Interviewer: The target is the Co-chaperone DjlA N-terminal domain-containing protein from Nitrobacteraceae: MAGRKSTVIVVPGESGRVMFGSIKAFISRAIEDASQRKNVEQRELLIVTAALLIHVATVHSELSDIRRARLHAIFKSHYGLDDAPTTQLLVNADALARSAVDLYRFTRRLNELLDDDGRRRIVQLMWETVYADQRVNEFEENLIWRAADLLGVSSRQRVELRQRVIAGIKNLAAVSA

The starting minibinder is: PSEEEIKAIKLYIEDMKKLIEFVEKYIEELENDLHDELTGKGFGLVPSAIEELIEEIALLKGIVEWLEEELEEAEGML

In silico complex, binder last:
């Protein structure tokens, strides 16, 4: 790319302007295409993450209003989405979660995209979601443990992440009081 | 150079400045994404995705440098 700059633009007459227009269109299209590809990949990561969180939060019962509000807050604060994109994301993710028969579909894709820190964040978000109404049942606990195992998060880290979430809830309750 | 040629050169310069700004805006977006990943505020992407981001930023900066050289040459024609 660097070797073509010298003669094409030396004399910007009609021919030079036509040549530059072609180069301008090429660069602009390449950037737009790369930007669109990046946006698709980011959207996939968000949808799969949201579907996993919904799947865990609905293993025992329908998604509670408190847990739904927590999910909404998670995607706004952790992933920087506005209200309308978050609502649409959660609608699409709910449909994906209902169509899934097991955790492997979600965790396999996350393992391809995320490093160890990203995978630990997913486990933390699972606990944050189910602890939103300050209770977790055995079905949710077992599913989170299985999901964490599939994400390659160690048993020690699973316990640490859960305790971090519980501690955060207790700190929020103390400040609110 | 004729009055028509000067006008054509000025339009060309303005178009080049707009293209440079477009590419620089995209570089800024990528640098923010990279910063977020490196400071723990991002997604936690695999190392190969981080390397691709770094390489893309470097490539785009090279394109900007090339465009800036062409812009200086065009400005010298006035």
């Amino acid at each position: 790319m660097a070797g073509r700059k010298s003669t094409v633009i030396v004399v910007p007459g009609e021919s030079g302007r036509v040549m530059f227009g072609s180069i301008k269109a090429f660069i602009s299209r390449a950037i737009e295409d790369a930007s669109q590809r990046k946006n698709v990949e980011q959207r996939e990561l968000l949808i799969v993450t949201a579907a996993l969180l919904i799947h865990v939060a609905t293993v025992h019962s329908e998604l509670s209003d408190i847990r739904r509000a927590r999910l909404h807050a998670i995607f706004k604060s952790h992933y920087g989405l506005d209200d309308a994109p978050t609502t649409q994301l959660l609608v699409n993710a709910d449909a994906l979660a209902r169509s899934a028969v097991d955790l492997y579909r979600f965790t396999r894709r996350l393992n391809e995209l995320l490093d160890d820190d990203g995978r630990r964040r997913i486990v933390q978000l699972m606990w944050e979601t189910v602890y939103a109404d300050q209770r977790v049942n055995e079905f949710e606990e077992n599913l989170i443990w299985r999901a964490a195992d599939l994400l390659g998060v160690s048993s020690r880290q699973r316990v640490e992440l859960r305790q971090r979430v519980i501690a955060g809830i207790k700190n929020l309750a103390a400040v609110s009081a | 150079p004729s009055e028509e040629e000067i006008k054509a050169i000025k339009l060309y310069i303005e178009d080049m400045k707009k293209l440079i700004e477009f590419v620089e805006k995209y570089i800024e977006e990528l640098e923010n994404d990279l910063h977020d990943e490196l400071t723990g505020k991002g997604f936690g992407l695999v190392p190969s995705a981080i390397e691709e981001l770094i390489e893309e930023i470097a490539l785009l900066k090279g394109i900007v440098e090339w465009l800036e050289e062409e812009l200086e040459e065009a400005e010298g024609m006035l």

All structures and effects on binding here are computed, not measured.

What does I9R/Y12E/G40I/E70A do?

Designer: It is predicted to weaken binding, so the start remains the baseline. Binder Ile9, Tyr12 and Glu70 lie against a patch formed by target Ile9, Pro12 and Phe20, while binder Gly40's backbone hydrogen-bonds to target Arg121. New charges may suit that nonpolar patch poorly, but the variant cannot be placed reliably.

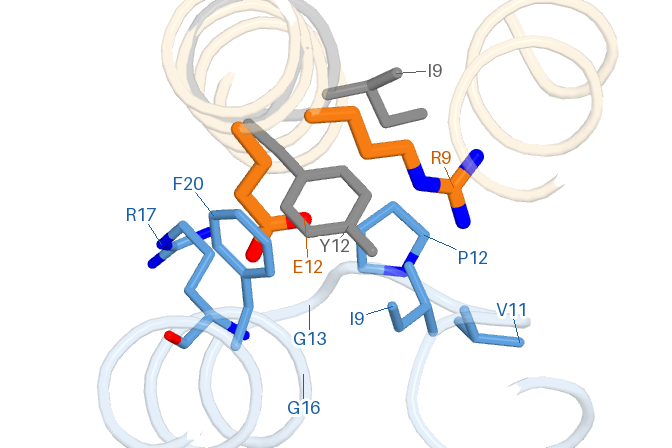
Y12E and I9R overlaid on the earlier pose near target Ile9, Pro12 and Phe20, with old side chains gray, new ones orange and target residues blue. The close-ups each come from a single predicted structure, whose polar contacts are dashed; some don't hold up in repeat predictions, and the text doesn't count them.

Interviewer: What about E70W alone?

Designer: The model makes this far more likely to bind, and it becomes the baseline. On the binder's second helix, Glu70 touches target Ile9, whereas tryptophan reaches target Met19, Phe20 and Ile23. Its large ring probably covers this greasy surface better than a carboxylate. Binder Asp15 also gains contact with target Lys24.

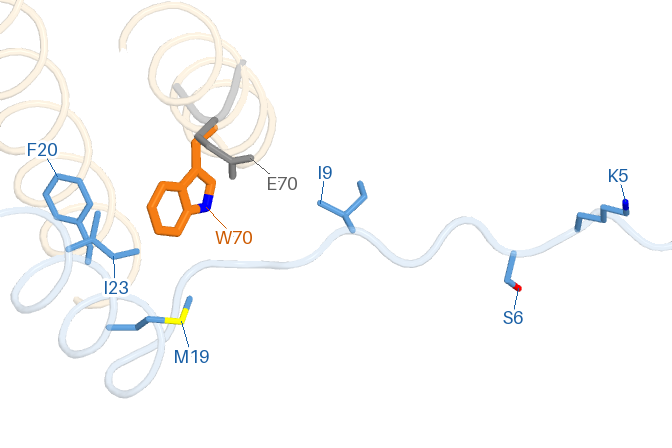
E70W beside target Ile9, Met19, Phe20 and Ile23.

Interviewer: And F22I/Y26R/L45I/L53I?

Designer: Predicted binding weakens sharply, and the baseline stays. On the binder's first helix, Phe22 and Tyr26 flank target Ile31, while binder Leu45 and Leu53 make little or no contact. Losing the aromatic rings is a plausible cause, though no dependable pose emerges.

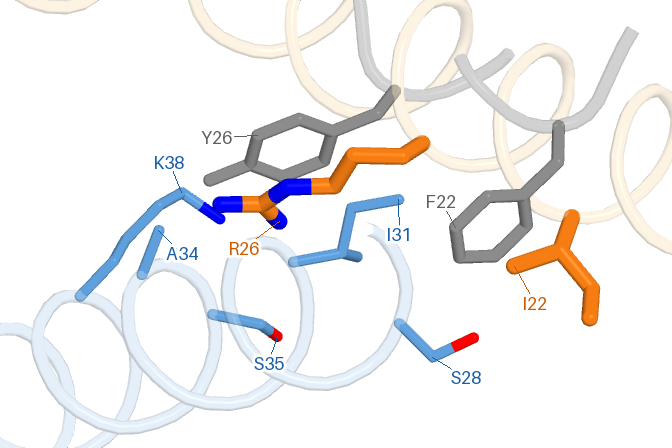
Y26R and F22I near target Ser28, Ile31 and Ser35.

Interviewer: How does the round with A8H/K18E/A49K/W70Q go?

Designer: It is predicted to strengthen binding, and all four edits carry forward. Binder Ala8 only grazes the target, but His8 hydrogen-bonds to target Glu14. Binder Glu18 and Lys49, at previously idle positions, form salt bridges with target Lys24 and Glu41. Binder Gln70 trades tryptophan's packing for contact with target Val10 and hydrogen bonds to the target backbone. Better polar pairing may explain the gain, though no edit is isolated.

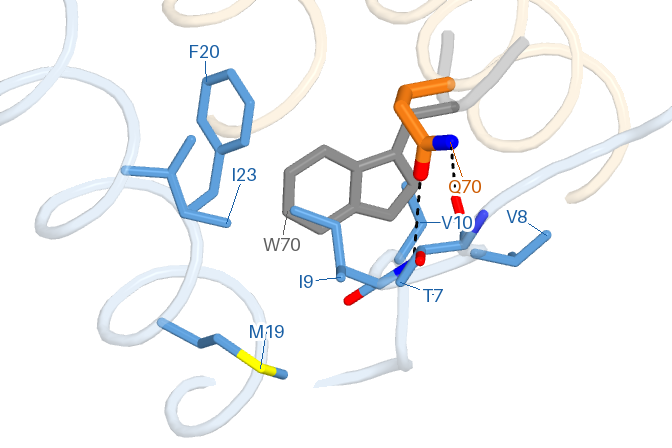
W70Q among target Thr7, Ile9, Val10 and Phe20.

Interviewer: What happens with L19K/V23L/Y26I/L67G?

Designer: By the model, binding is far less likely, so these are dropped. In the baseline, the four binder residues cover a target helix along Phe20, Lys24, Ile27, Ile31 and Ser35. The variant has no trustworthy pose, but adding a charge and removing a leucine side chain could disrupt that largely hydrophobic seam.

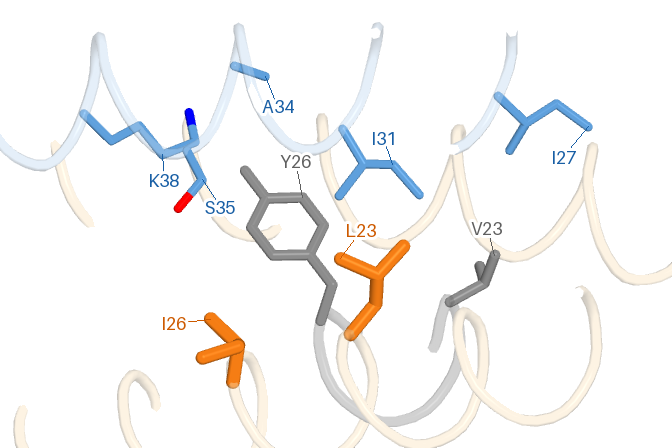
Y26I and V23L overlaid on the earlier pose near target Ile27, Ile31 and Ser35.

Interviewer: And L11M/D15P/L67F/A74E?

Designer: This set is predicted to weaken binding greatly and is discarded. Binder Met11 still meets target Arg17, and binder position 67 shifts from target Phe20 to Ile23 and Ile27. However, binder positions 15 and 18 lose their salt bridges to target Lys24, and position 74 leaves target Val10. Proline, lacking a backbone hydrogen-bond donor, may also distort the first helix.

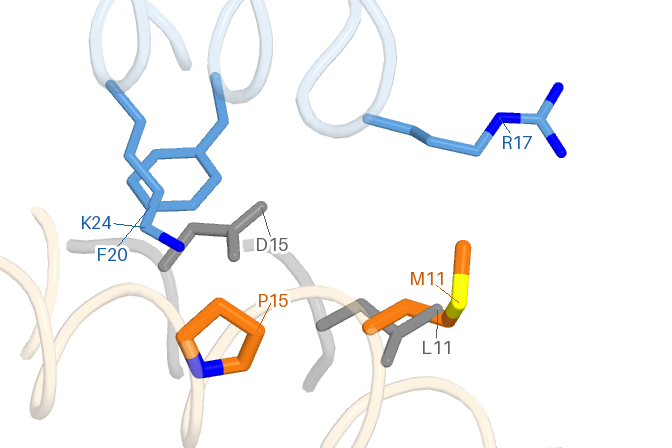
D15P and L11M beside target Arg17, Phe20 and Lys24.

Interviewer: What comes of H8G/G42Y?

Designer: The design is much less likely to bind, by the model, so neither edit stays. Glycine removes the ring that meets target Gly13 and Glu14. Binder Gly42 hydrogen-bonds through its backbone to target Arg121, in a loop shape tyrosine might resist. Without a reliable pose, either explanation is tentative.

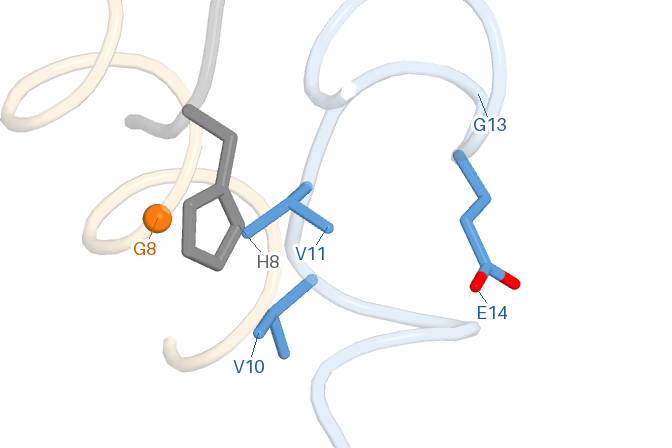
H8G near target Gly13 and Glu14.

Interviewer: How about D15Y/V46L?

Designer: Modelled binding is far weaker, leaving the baseline unchanged. Tyrosine cannot reproduce binder Asp15's salt bridge with target Lys24, and leucine reshapes the binder loop where Val46 rests on target Leu113 and Leu114. The new contacts are too uncertain to separate these effects.

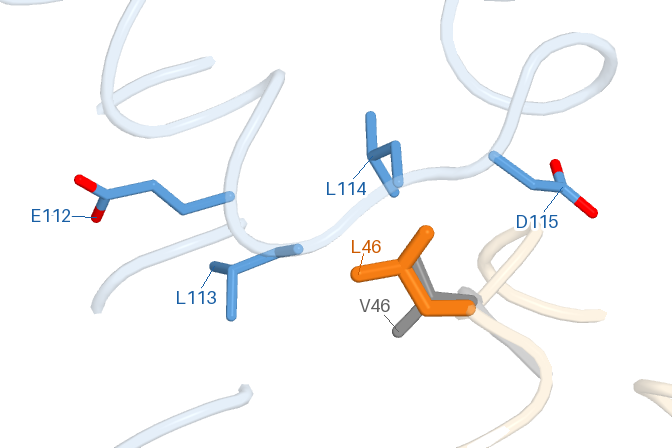
V46L beside target Leu113 and Leu114.

Interviewer: And L45I by itself?

Designer: It is predicted to weaken binding, so leucine stays. Either side chain merely brushes target Leu113, Leu114 and Asp115, and isoleucine loses a faint touch with target Leu45. The contacts do not really explain the result.

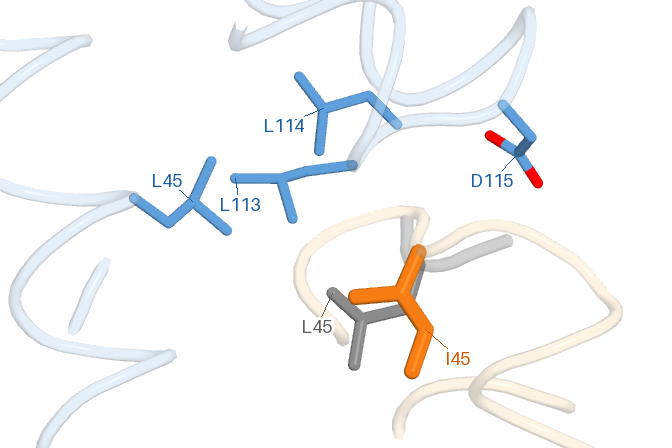
L45I near target Leu45, Leu113, Leu114 and Asp115.

Interviewer: What does Y12M/V46K do?

Designer: The model finds this pair more likely to bind, making it the new baseline. Binder Met12 gives up tyrosine's hydrogen bonds to the target backbone but nestles against target Val10, Arg17 and Phe20. Binder Lys46 keeps valine's contacts, adding packing against target Glu112 and a hydrogen bond to target Asn111's backbone, despite the like charge of target Arg119 nearby. Binder His8 also gains a hydrogen bond to target Arg17. Either edit could be responsible.

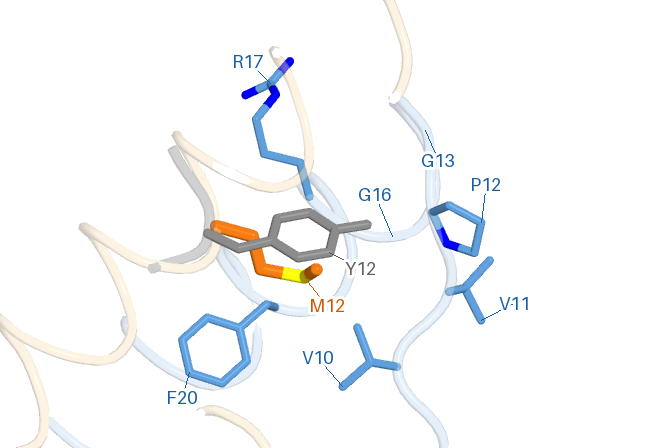
Y12M among target Val10, Arg17 and Phe20.

Interviewer: What about K49D?

Designer: Predicted binding weakens, and lysine is retained. Binder Lys49 forms a salt bridge with target Glu41, whereas aspartate puts a negative charge beside it, probably turning attraction into repulsion. The backbone hydrogen bond between binder Lys46 and target Leu113 also disappears.

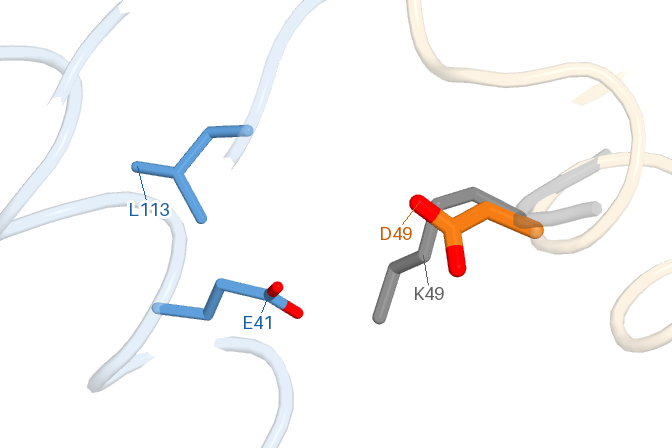
K49D with target Glu41 and Leu113.

Interviewer: And the round with K46D/W66M?

Designer: Binding becomes far less likely in the model, so both are rejected. Binder Asp46 keeps only the backbone hydrogen bond with target Leu113. Binder Met66 has no lasting contact, whereas tryptophan meets target Ser6 and Ile23. Lost packing at both sites may contribute.

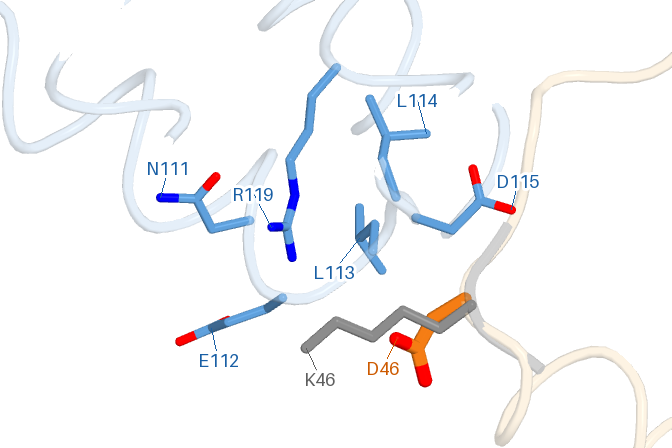
K46D near target Asn111, Glu112, Leu113 and Arg119.

Interviewer: How does H8E fare?

Designer: Predicted binding is about the same, so histidine stays. Glutamate keeps the packing against target Gly13, Glu14 and Arg17, and replaces the hydrogen bond to that arginine with a salt bridge. Either polar partner appears acceptable.

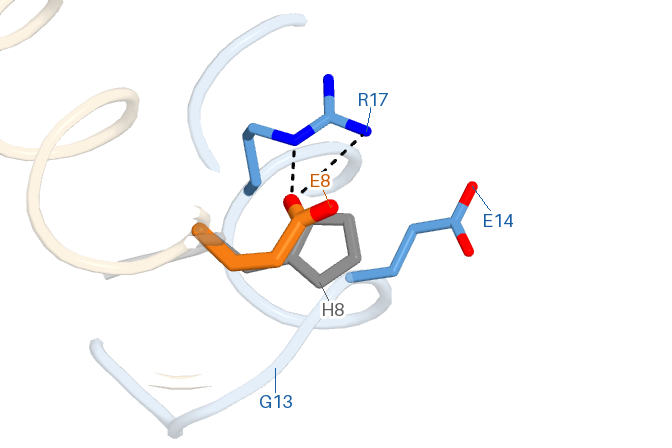
H8E beside target Gly13, Glu14 and Arg17.

Interviewer: And F43M?

Designer: This loop edit is predicted to weaken binding and is not kept. Binder Phe43 sits against target Gln42, Leu45, Leu46 and Tyr79. Methionine loses the glutamine contact, although its backbone gains a hydrogen bond to target Arg121. A broad, rigid ring seems to fill this site better than a flexible chain.

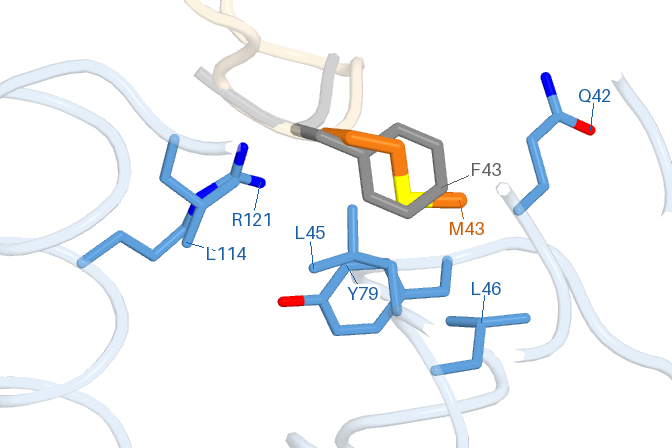
F43M among target Gln42, Leu45, Leu46 and Tyr79.

Interviewer: What follows from E56A/L60H?

Designer: The design is about as likely to bind, by the model, and the baseline stands. Binder Glu56 only skims target Ala34, so alanine presumably sacrifices little, and binder His60 touches target Ile31 as leucine does. A salt bridge appears between binder Glu29 and target Lys38, without a net gain.

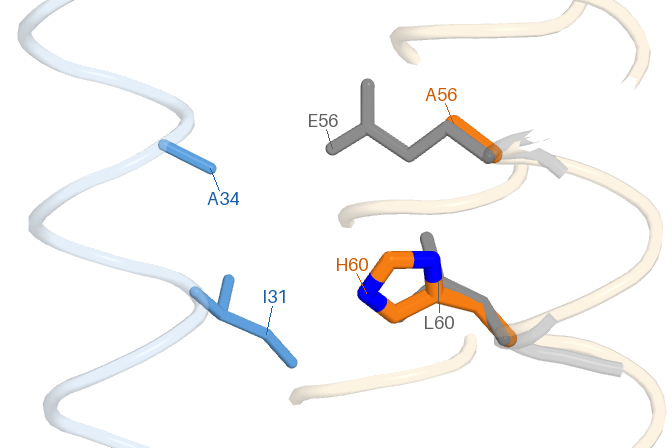
L60H and E56A near target Ile31 and Ala34.

Interviewer: How about L45Y/W66Y?

Designer: Modelled binding hardly changes, so neither carries forward. Binder Tyr45 makes fuller contact than leucine with target Leu45 and Leu113. Binder Tyr66 exchanges target Ser6 and Ile23 for Thr7 and Ile9, hydrogen-bonding to the threonine's backbone. Added contacts evidently need not improve the prediction.

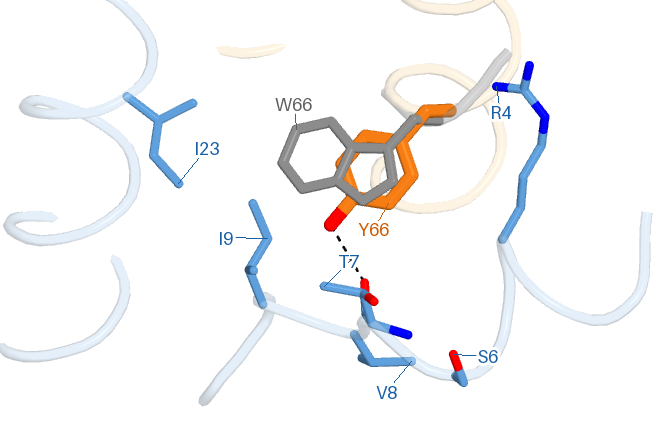
W66Y beside target Ser6, Thr7, Ile9 and Ile23.

Interviewer: And H8N/M16I/K46S/Q70M?

Designer: It is less likely to bind, by the model, and is set aside. Binder Asn8 still hydrogen-bonds to target Arg17, binder Ile16 still meets target Phe20, and binder position 70 moves from target Val10 to Val8 and Phe20. Binder Ser46 retains only its backbone bond to target Leu113. Losing lysine's reach may matter, but the edits are not separated.

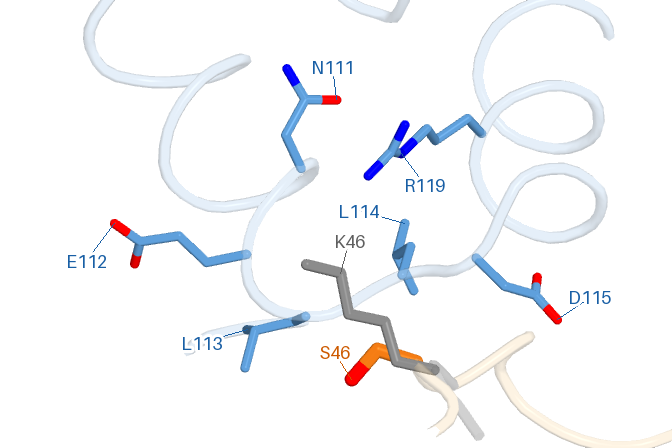
K46S near target Asn111, Glu112, Leu113 and Leu114.

Interviewer: What does L11M/L19D do?

Designer: It is predicted to weaken binding severely, and the baseline holds. Binder Leu11 lies against target Arg17, and binder Leu19 against target Phe20, Lys24 and Ile27. Burying aspartate on that mostly nonpolar surface is the likelier problem, although the variant finds no convincing pose.

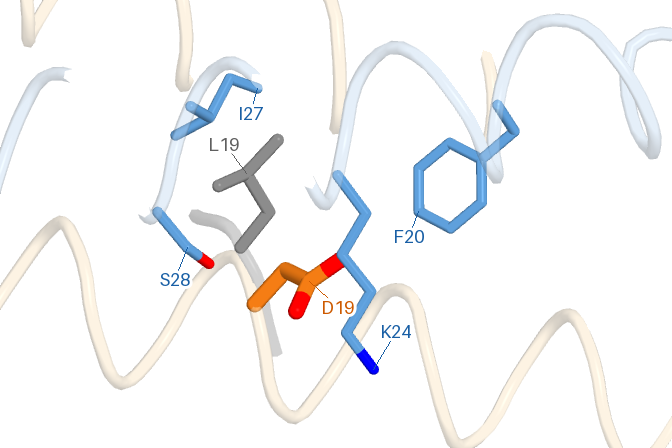
L19D beside target Phe20, Lys24 and Ile27.

Interviewer: Which design comes out best overall?

Designer: The baseline carrying A8H/Y12M/K18E/V46K/A49K/E70Q, which has a confidently modelled interface and is predicted to be far more likely to bind than the start: PSEEEIKHIKLMIEDMKELIEFVEKYIEELENDLHDELTGKGFGLKPSKIEELIEEIALLKGIVEWLEEQLEEAEGML

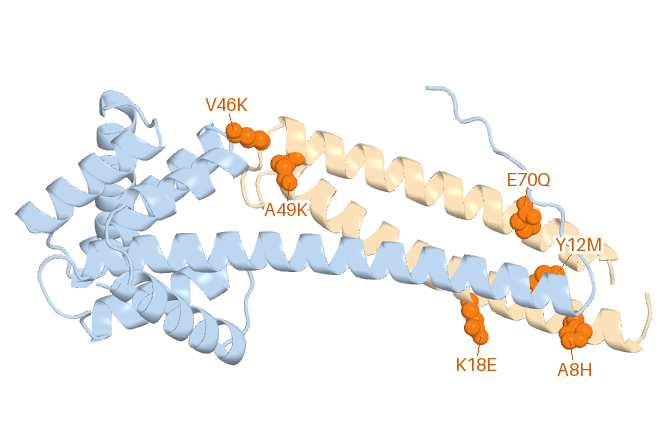
The whole final complex, with the target pale blue, the binder pale orange and side chains that differ from the start as orange spheres.

Interviewer: What does this target want from a binder?

Designer: The predictions favor a hydrophobic face, here binder Met12, Met16, Leu19, Phe22, Val23, Tyr26 and Leu67, along target Phe20, Ile27 and Ile31. Around it they favor complementary charges: acids at binder 15 and 18 for target Lys24, and lysine at binder 49 for target Glu41. Binder position 8 accepts histidine or glutamate. At binder 70, tryptophan beats glutamate, while glutamine serves in combination with other edits.

In the binder loop, they favor an aromatic ring at 43, the long lysine at 46 alongside Met12, and keeping the glycines whose backbones meet target Arg121 and Asp115. They disfavor aspartate at binder 49, methionine at 43 and isoleucine at 45. Less directly, the combined edits argue against charges in the hydrophobic face, proline in the first helix and short polar side chains at binder 46.